The starting design is a nanobody (VHH) modelled against helices of an Hpt domain-containing protein from Hyphomicrobiales. All structures and binding effects described here come from computation, not experiment.

Target sequence: MPIDMQALEKLKRVMGGGDEDLRELIESFLEEAPTLITALEHAYAEADHAGARRAAHSLKSNARDMGAMELGETCACIEGCYVAGNLPAASDIGRAKALHAQAAIELSSMLRRGA

Starting nanobody: QVQLVESGGGLVQPGGSLRLSCAASGSDFIFLKAGWYRQAPGKQRELVAHIRLAGRINYADSVKGRFTISRDNAKNTVYLQMNSLKPEDTAVYYCNERFLVITAGPDNSATVTDSWGQGTQVTVSS

Co-folded model of the target and the binder:
Amino acid sequence: MPIDMQALEKLKRVMGGGDEDLRELIESFLEEAPTLITALEHAYAEADHAGARRAAHSLKSNARDMGAMELGETCACIEGCYVAGNLPAASDIGRAKALHAQAAIELSSMLRRGA
Amino acid sequence: QVQLVESGGGLVQPGGSLRLSCAASGSDFIFLKAGWYRQAPGKQRELVAHIRLAGRINYADSVKGRFTISRDNAKNTVYLQMNSLKPEDTAVYYCNERFLVITAGPDNSATVTDSWGQGTQVTVSS
């Protein structure tokens, strides 16, 4: 999944243009997003609809900020299912996991090159 | 799984130097952060130095200016250069590293894993 570089440049500008601050935000996403994915998956499997909705909401926002737009869109759809009183498909959860793993590879590669 | 191999401990006189190494091996991992911790007998384990993927470094006050943490990305190895050693630095030193482990296949996932080294003794004796 390609990372939207304009989203990252926007985030960098909001933070005053510092590469170090952007790199630290990318690092924080790499460390925290796996926890949100696990929480989403666990809450879905246990029919904790409120927990699943909260995890999807957080993932949507964090992913869009990092330029992981397909992950953000997938999480928005998952959140939208719960808002409408419906269950997302198990395949939607699996897609979110796969997109997160792809985003993590790309974002970590950016940190290695920029270091 | 990611395995950590520590080396570089030993016996040294006050004022001496040692260099600890923590080499990570395995496949399909992304380094996130590493720390050196130490534990003297009867005391709690304490942070000595910490380095993150983005480059931020922290030192305990007691070692600032004497110890330097660094990482060689190509070798996946974290170092602790210890200079001007004092008897108070005597402890077992442990490396701890955090990784993002990527699993390929239909169930692609990225999970955070913490690993600890076995510990290496540093003794500063007058």
């Amino acid at each position: 999944m390609p990372i939207d570089m304009q989203a990252l440049e926007k985030l960098k500008r909001v933070m005053g243009g510092g590469d170090e601050d952007l790199r630290e935000l990318i690092e924080s996403f790499l460390e925290e997003a796996p926890t949100l994915i696990t929480a989403l998956e666990h809450a879905y499997a246990e029919a904790d609809h409120a927990g699943a909705r909260r995890a999807a909401h957080s993932l949507k926002s964090n992913a869009r900020d990092m330029g992981a737009m397909e992950l953000g869109e997938t999480c928005a759809c998952i959140e939208g299912c719960y808002v409408a009183g419906n269950l997302p498909a198990a395949s939607d959860i699996g897609r979110a996991k796969a997109l997160h793993a792809q985003a993590a590879i790309e974002l970590s590669s950016m940190l290695r090159r920029g270091a | 799984q990611v395995q950590l191999v520590e080396s570089g401990g030993g016996l040294v006189q006050p004022g001496g130097s040692l260099r600890l190494s923590c080499a990570a091996s395995g496949s399909d991992f992304i380094f996130l952060k590493a720390g050196w911790y130490r534990q003297a007998p009867g005391k709690q384990r304490e942070l000595v130095a910490h380095i993150r993927l983005a480059g931020r470094i922290n030192y305990a006050d007691s070692v600032k200016g004497r110890f330097t943490i660094s990482r060689d990305n190509a070798k996946n190895t974290v170092y602790l250069q210890m200079n001007s050693l004092k008897p108070e630095d005597t402890a077992v030193y442990y490396c701890n590293e955090r990784f993002l482990v990527i699993t390929a296949g239909p169930d692609n996932s990225a999970t955070v894993t913490d690993s600890w080294g076995q510990g290496t003794q540093v003794t500063v004796s007058s």

Numbering runs sequentially along each chain, not by an antibody scheme. The binder's Lys33, Arg52, Arg56 and Arg98 form salt bridges with an acidic patch made of target Glu24, Glu27 and Glu31. CDR2 also lies against target Arg23 and Leu111, CDR1 meets Ser108, and CDR3 reaches across Pro34, Ala98 and Ile105.

## Position 110

The first variant changes alanine 110 to isoleucine in CDR3, where the alanine only grazes target Pro34, His100 and Ala101. It is predicted to outperform the starting design by a wide margin. Isoleucine rests against all of these residues, probably filling space that a methyl group leaves empty. Other contacts shift too, including a new hydrogen bond from binder Ser109 to target Lys97. The mutation is kept.

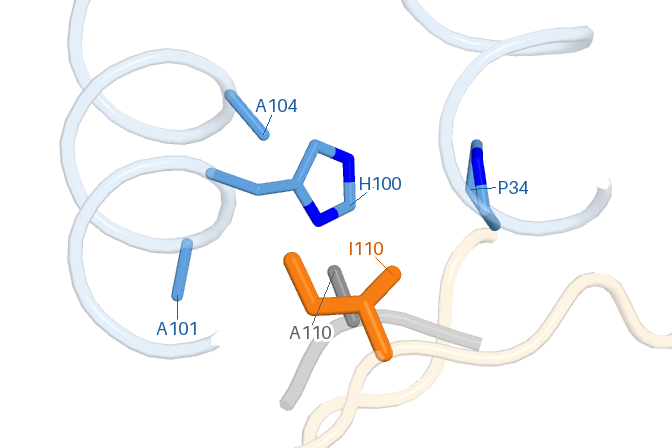
Alanine 110 to isoleucine near target Pro34, His100 and Ala101, with the old side chain gray, the new one orange and target residues blue. Each close-up shows one of several predicted models, with close polar atoms joined by dashes; the text follows the consensus of the predictions, so the two can differ.

## Position 30

Next comes isoleucine 30 to arginine, at a CDR1 residue lying against target Ile105 and Ser108. Introducing it sharply decreases predicted affinity, and no reliable pose emerges. A long, charged side chain is probably a poor substitute for compact hydrophobic contact here.

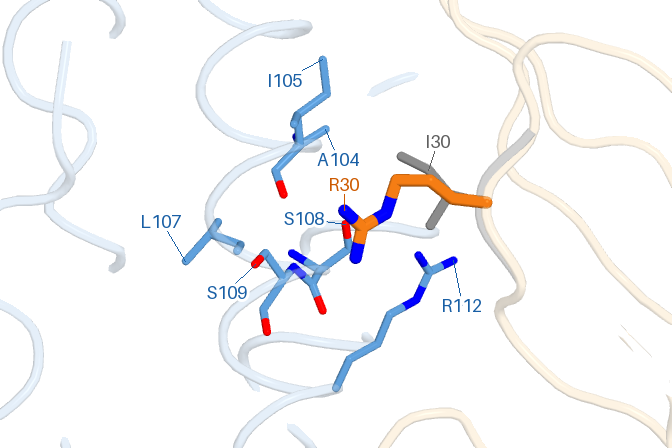
Isoleucine 30 to arginine, overlaid on the earlier pose near target Ile105, Ser108 and Arg112.

## Position 54

This variant changes alanine 54 to lysine. The CDR2 alanine nestles against target Arg23, Glu24 and Glu27, with backbone hydrogen bonds to Arg23 and Glu27. Computed affinity falls steeply, and the binder cannot be placed with confidence. Despite the nearby acids, there may simply be no room for lysine.

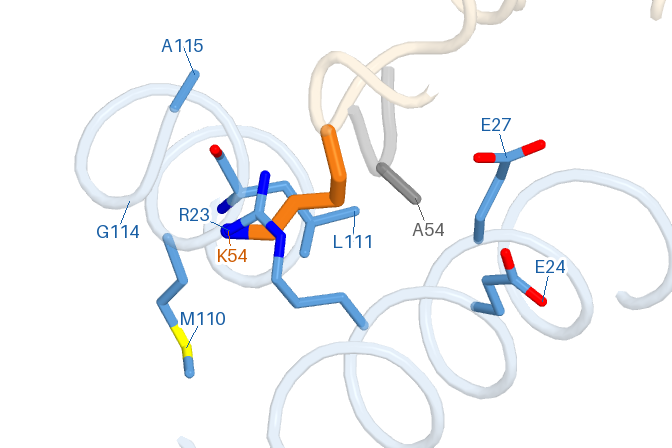
Alanine 54 to lysine, overlaid on the earlier pose near target Arg23, Glu24 and Glu27.

## Position 100

The mutation is leucine 100 to methionine, at a CDR3 residue touching target Leu30. Relative to the best design so far, predicted binding deteriorates. Methionine adds contact with target Pro34 and Ala104, but the binder's Arg98 salt bridge to Glu31 disappears, as do contacts from its Asp107 and Ser109 to Lys97. The longer side chain may unsettle the loop.

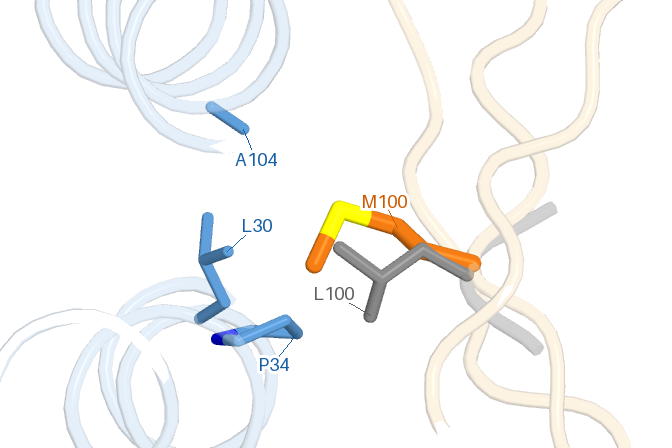
Leucine 100 to methionine beside target Leu30, Pro34 and Ala104.

## Position 107

Aspartate 107 to tyrosine replaces a CDR3 residue that forms a salt bridge with target Lys97. After this mutation, the binder is expected to bind tighter. The tyrosine lies against target Gly94 and Lys97. Glycine leaves an open spot on a helix, and covering it with a ring plausibly outweighs the lost charge pair. Tyr107 is carried forward.

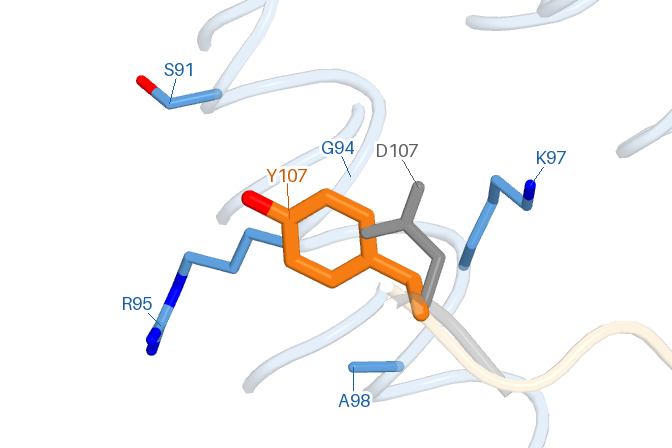
Aspartate 107 to tyrosine beside target Gly94 and Lys97.

## Position 112

Valine 112 to isoleucine enlarges a CDR3 residue resting on target Pro34. The mutation is roughly neutral for predicted affinity. Isoleucine keeps that contact and reaches target Glu31, while binder Ser109 loses its hydrogen bond. The extra carbon seems to offer little, and valine stays.

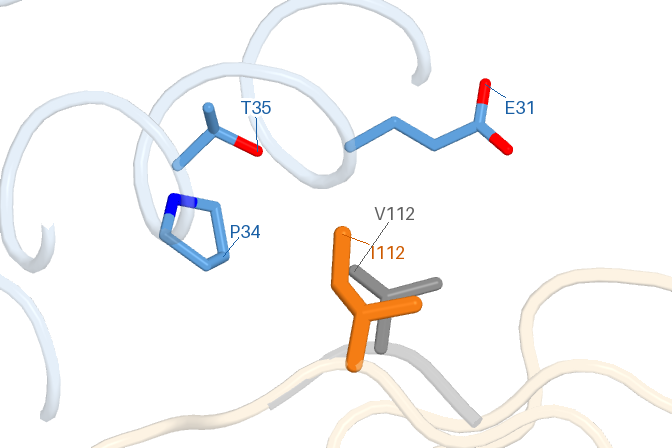
Valine 112 to isoleucine beside target Glu31 and Pro34.

## Positions 33 and 102

This variant combines lysine 33 to asparagine in CDR1 with isoleucine 102 to glycine in CDR3. The lysine pairs with target Glu31, and the isoleucine contacts Ile105. In the predictions it badly underperforms the best design so far, with no dependable pose. A charge and a hydrophobic side chain go together, so either loss could be responsible.

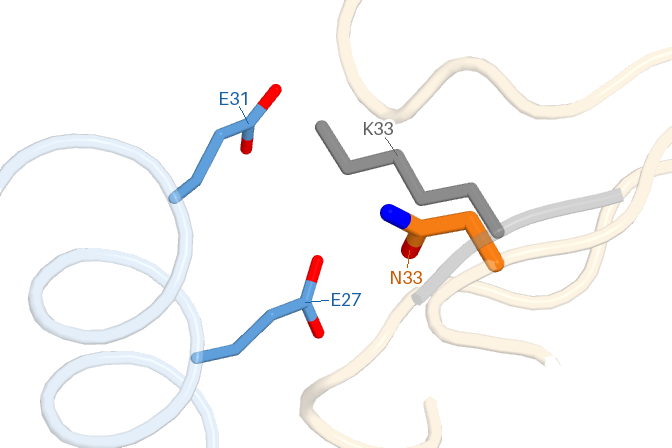
Lysine 33 to asparagine, overlaid on the earlier pose near target Glu27 and Glu31.

## Position 98

Arginine 98 to tyrosine alters the CDR3 partner in a salt bridge with target Glu31. Introducing it greatly decreases computed affinity and leaves the binder's placement uncertain. A neutral, rigid ring presumably cannot stand in for a flexible positive side chain beside this glutamate.

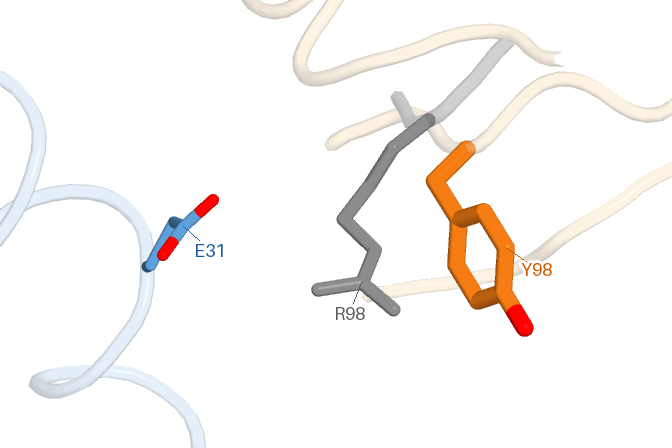
Arginine 98 to tyrosine near target Glu31.

## Positions 33 and 110

Here lysine 33 to asparagine accompanies isoleucine 110 to tyrosine. The lysine pairs with target Glu31, while the isoleucine sits against Pro34, His100 and Ala101. For this variant, predicted affinity falls heavily and no convincing pose is found. Tyrosine may be too bulky, but the lost charge could also be the cause.

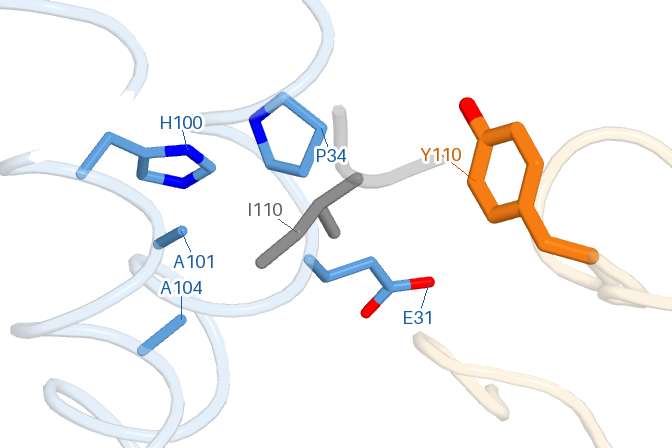
Isoleucine 110 to tyrosine, overlaid on the earlier pose near target Pro34, His100 and Ala101.

## Positions 55 and 112

The mutations are glycine 55 to phenylalanine and valine 112 to histidine. The CDR2 glycine just brushes target Arg23, and the valine meets Pro34. Modelled binding deteriorates severely, without a trustworthy pose. Replacing glycine could strain its loop, or histidine could fit poorly against the proline; the effects cannot be separated.

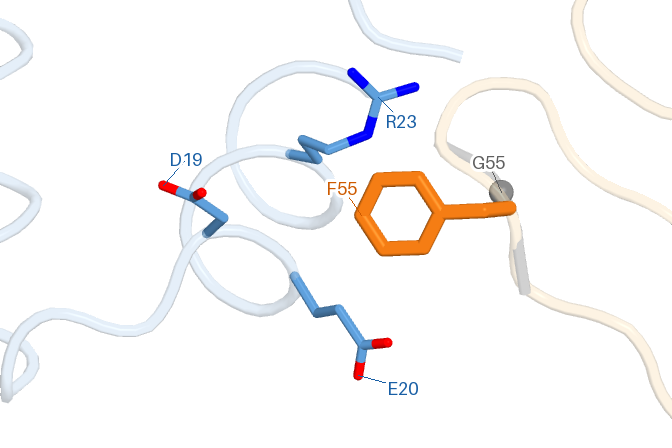
Glycine 55 to phenylalanine, overlaid on the earlier pose near target Asp19, Glu20 and Arg23.

## Position 100

Leucine 100 to valine shortens the side chain that contacts target Leu30. After this mutation, the binder is expected to bind more loosely. Valine touches target Pro34 instead, and binder Ser109 loses its hydrogen bond, although Ile30 and Ile102 gain contacts with target Ala104 and Ala101. With methionine also predicted weaker, leucine's particular shape seems to matter.

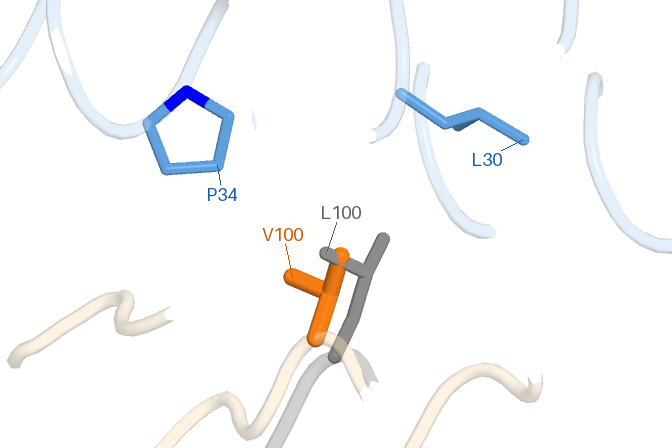
Leucine 100 to valine beside target Leu30 and Pro34.

## Position 110

Isoleucine 110 to alanine restores the original residue opposite target Pro34, His100 and Ala101. The mutation strongly reduces predicted affinity, and the pose becomes unreliable. This supports the idea that isoleucine fills an important gap, though the contacts do not explain why the starting design holds a pose with alanine.

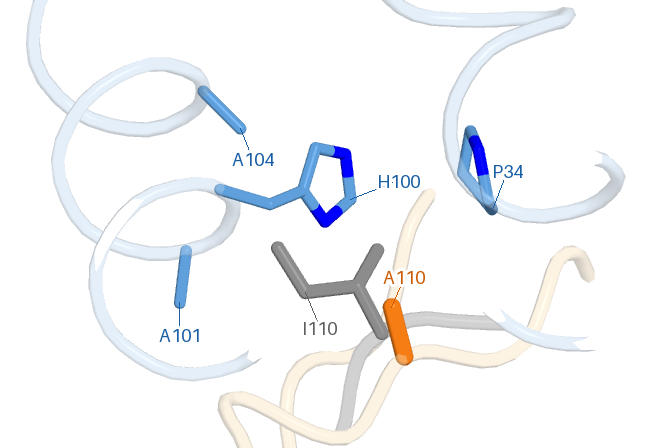
Isoleucine 110 to alanine, overlaid on the earlier pose near target Pro34, His100 and Ala101.

## Position 32

Leucine 32 to serine changes a CDR1 residue lying against target Leu30 and Glu31. The variant is computed to underperform the best design so far by a long way, yielding no credible pose. Small, polar serine probably leaves the target's leucine without a hydrophobic partner.

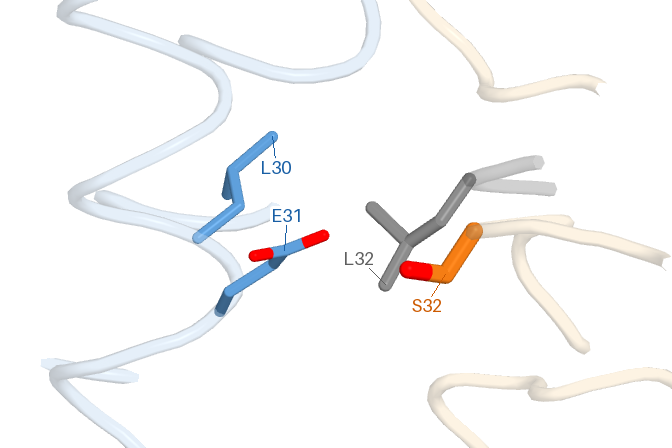
Leucine 32 to serine near target Leu30 and Glu31.

## Position 52

Arginine 52 to tyrosine replaces a CDR2 residue forming salt bridges with target Glu24 and Glu27. Introducing it leaves predicted affinity about unchanged. Tyrosine still rests on Glu27, but those bridges vanish, along with the one from binder Lys33 to Glu31. Ring contact may compensate, suggesting that not every charge pair is essential. Arginine stays.

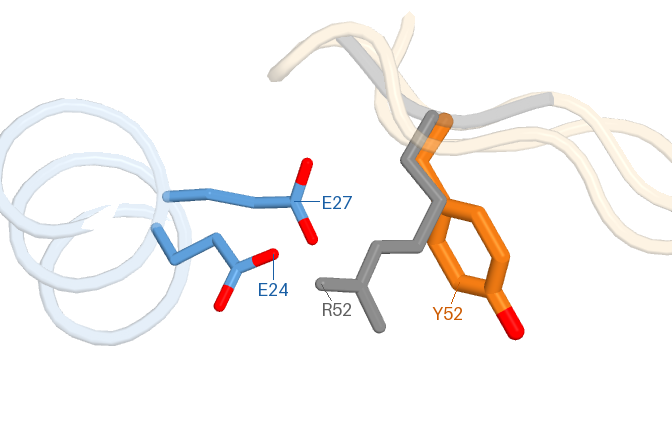
Arginine 52 to tyrosine beside target Glu24 and Glu27.

## Position 98

Arginine 98 to lysine changes the side chain paired with target Glu31. For this variant, computed affinity stays roughly level. Lysine keeps the salt bridge and lies against the glutamate. Set beside the tyrosine result, this suggests that positive charge matters more than which residue supplies it. Arginine is retained.

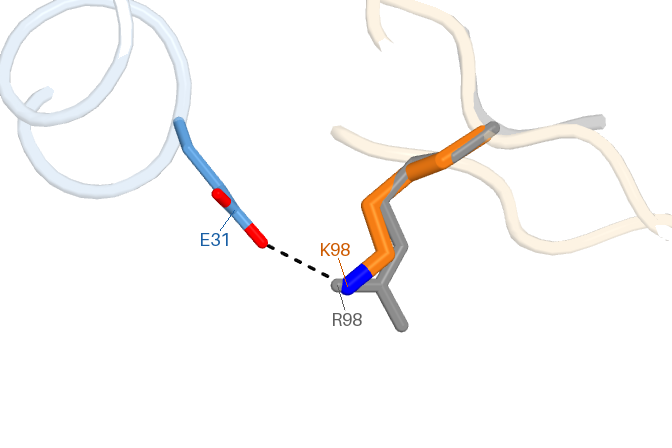
Arginine 98 to lysine beside target Glu31.

## Positions 33 and 107

This variant joins lysine 33 to tyrosine with tyrosine 107 to glutamate. The lysine bridges to target Glu31, and the existing tyrosine covers Gly94 and Lys97. Relative to the best design so far, predicted binding deteriorates. Tyr33 finds no lasting contact, while Glu107 touches Gly94 and forms a salt bridge with Lys97. The result fits the earlier preference for a ring over an acid at 107, but either mutation could account for it.

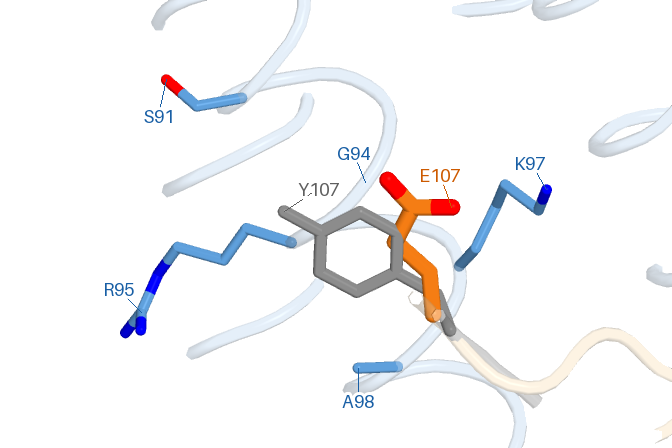
Tyrosine 107 to glutamate beside target Gly94 and Lys97.

## Positions 53 and 108

The mutations are leucine 53 to isoleucine and asparagine 108 to isoleucine. The CDR2 leucine contacts target Ser108 and Leu111 and makes a backbone hydrogen bond to Arg23; the CDR3 asparagine only skims Lys97 and Ala101. After both changes, the binder is expected to bind tighter. Ile53 keeps the side-chain contacts and adds target Glu27, while Ile108 settles on Ala101. Better packing plausibly outweighs the hydrogen bonds lost from binder positions 53 and 109, though neither mutation can be credited alone. Both are kept.

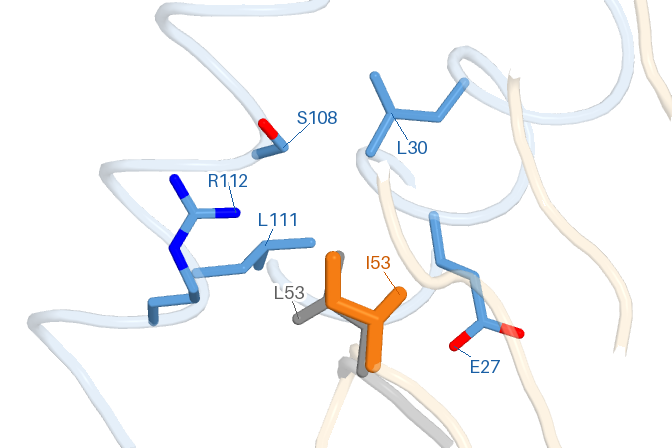
Leucine 53 to isoleucine beside target Glu27, Ser108 and Leu111.

## The resulting design

The best design overall carries Ile53, Tyr107, Ile108 and Ile110. It has a confidently modelled interface and is predicted to bind far better than the start.

Final nanobody: QVQLVESGGGLVQPGGSLRLSCAASGSDFIFLKAGWYRQAPGKQRELVAHIRIAGRINYADSVKGRFTISRDNAKNTVYLQMNSLKPEDTAVYYCNERFLVITAGPYISITVTDSWGQGTQVTVSS

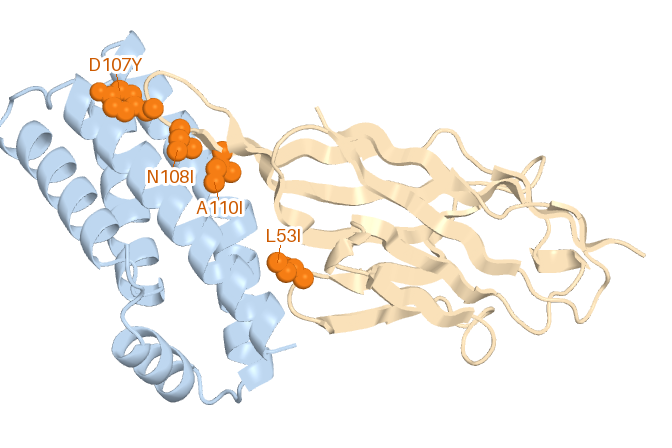
The final complex, with the target pale blue, the binder pale orange and side chains that differ from the start as orange spheres.

## What this target wants

The predictions favor well-fitted hydrophobic side chains beside a positively charged cluster. The clearest gain is isoleucine at binder position 110, against target His100 and Ala101, followed by tyrosine at 107 over Gly94 and the paired isoleucines at 53 and 108. They also favor keeping binder Ile30 against target Ile105, Leu32 and Leu100 against Leu30, and valine or isoleucine at 112 against Pro34.

At the acidic patch, they favor arginine or lysine at binder position 98 facing target Glu31, and a small residue at 54. Position 52 tolerates tyrosine. Keeping binder Lys33, Gly55 and Ile102 is prudent, although each is changed only in combination.

The changes to avoid are long charged side chains at binder positions 30 and 54, shrinking 32 or 110, swapping Leu100 for methionine or valine, and losing the charge at 98. Extra contacts or a new salt bridge do not by themselves mean better predicted binding.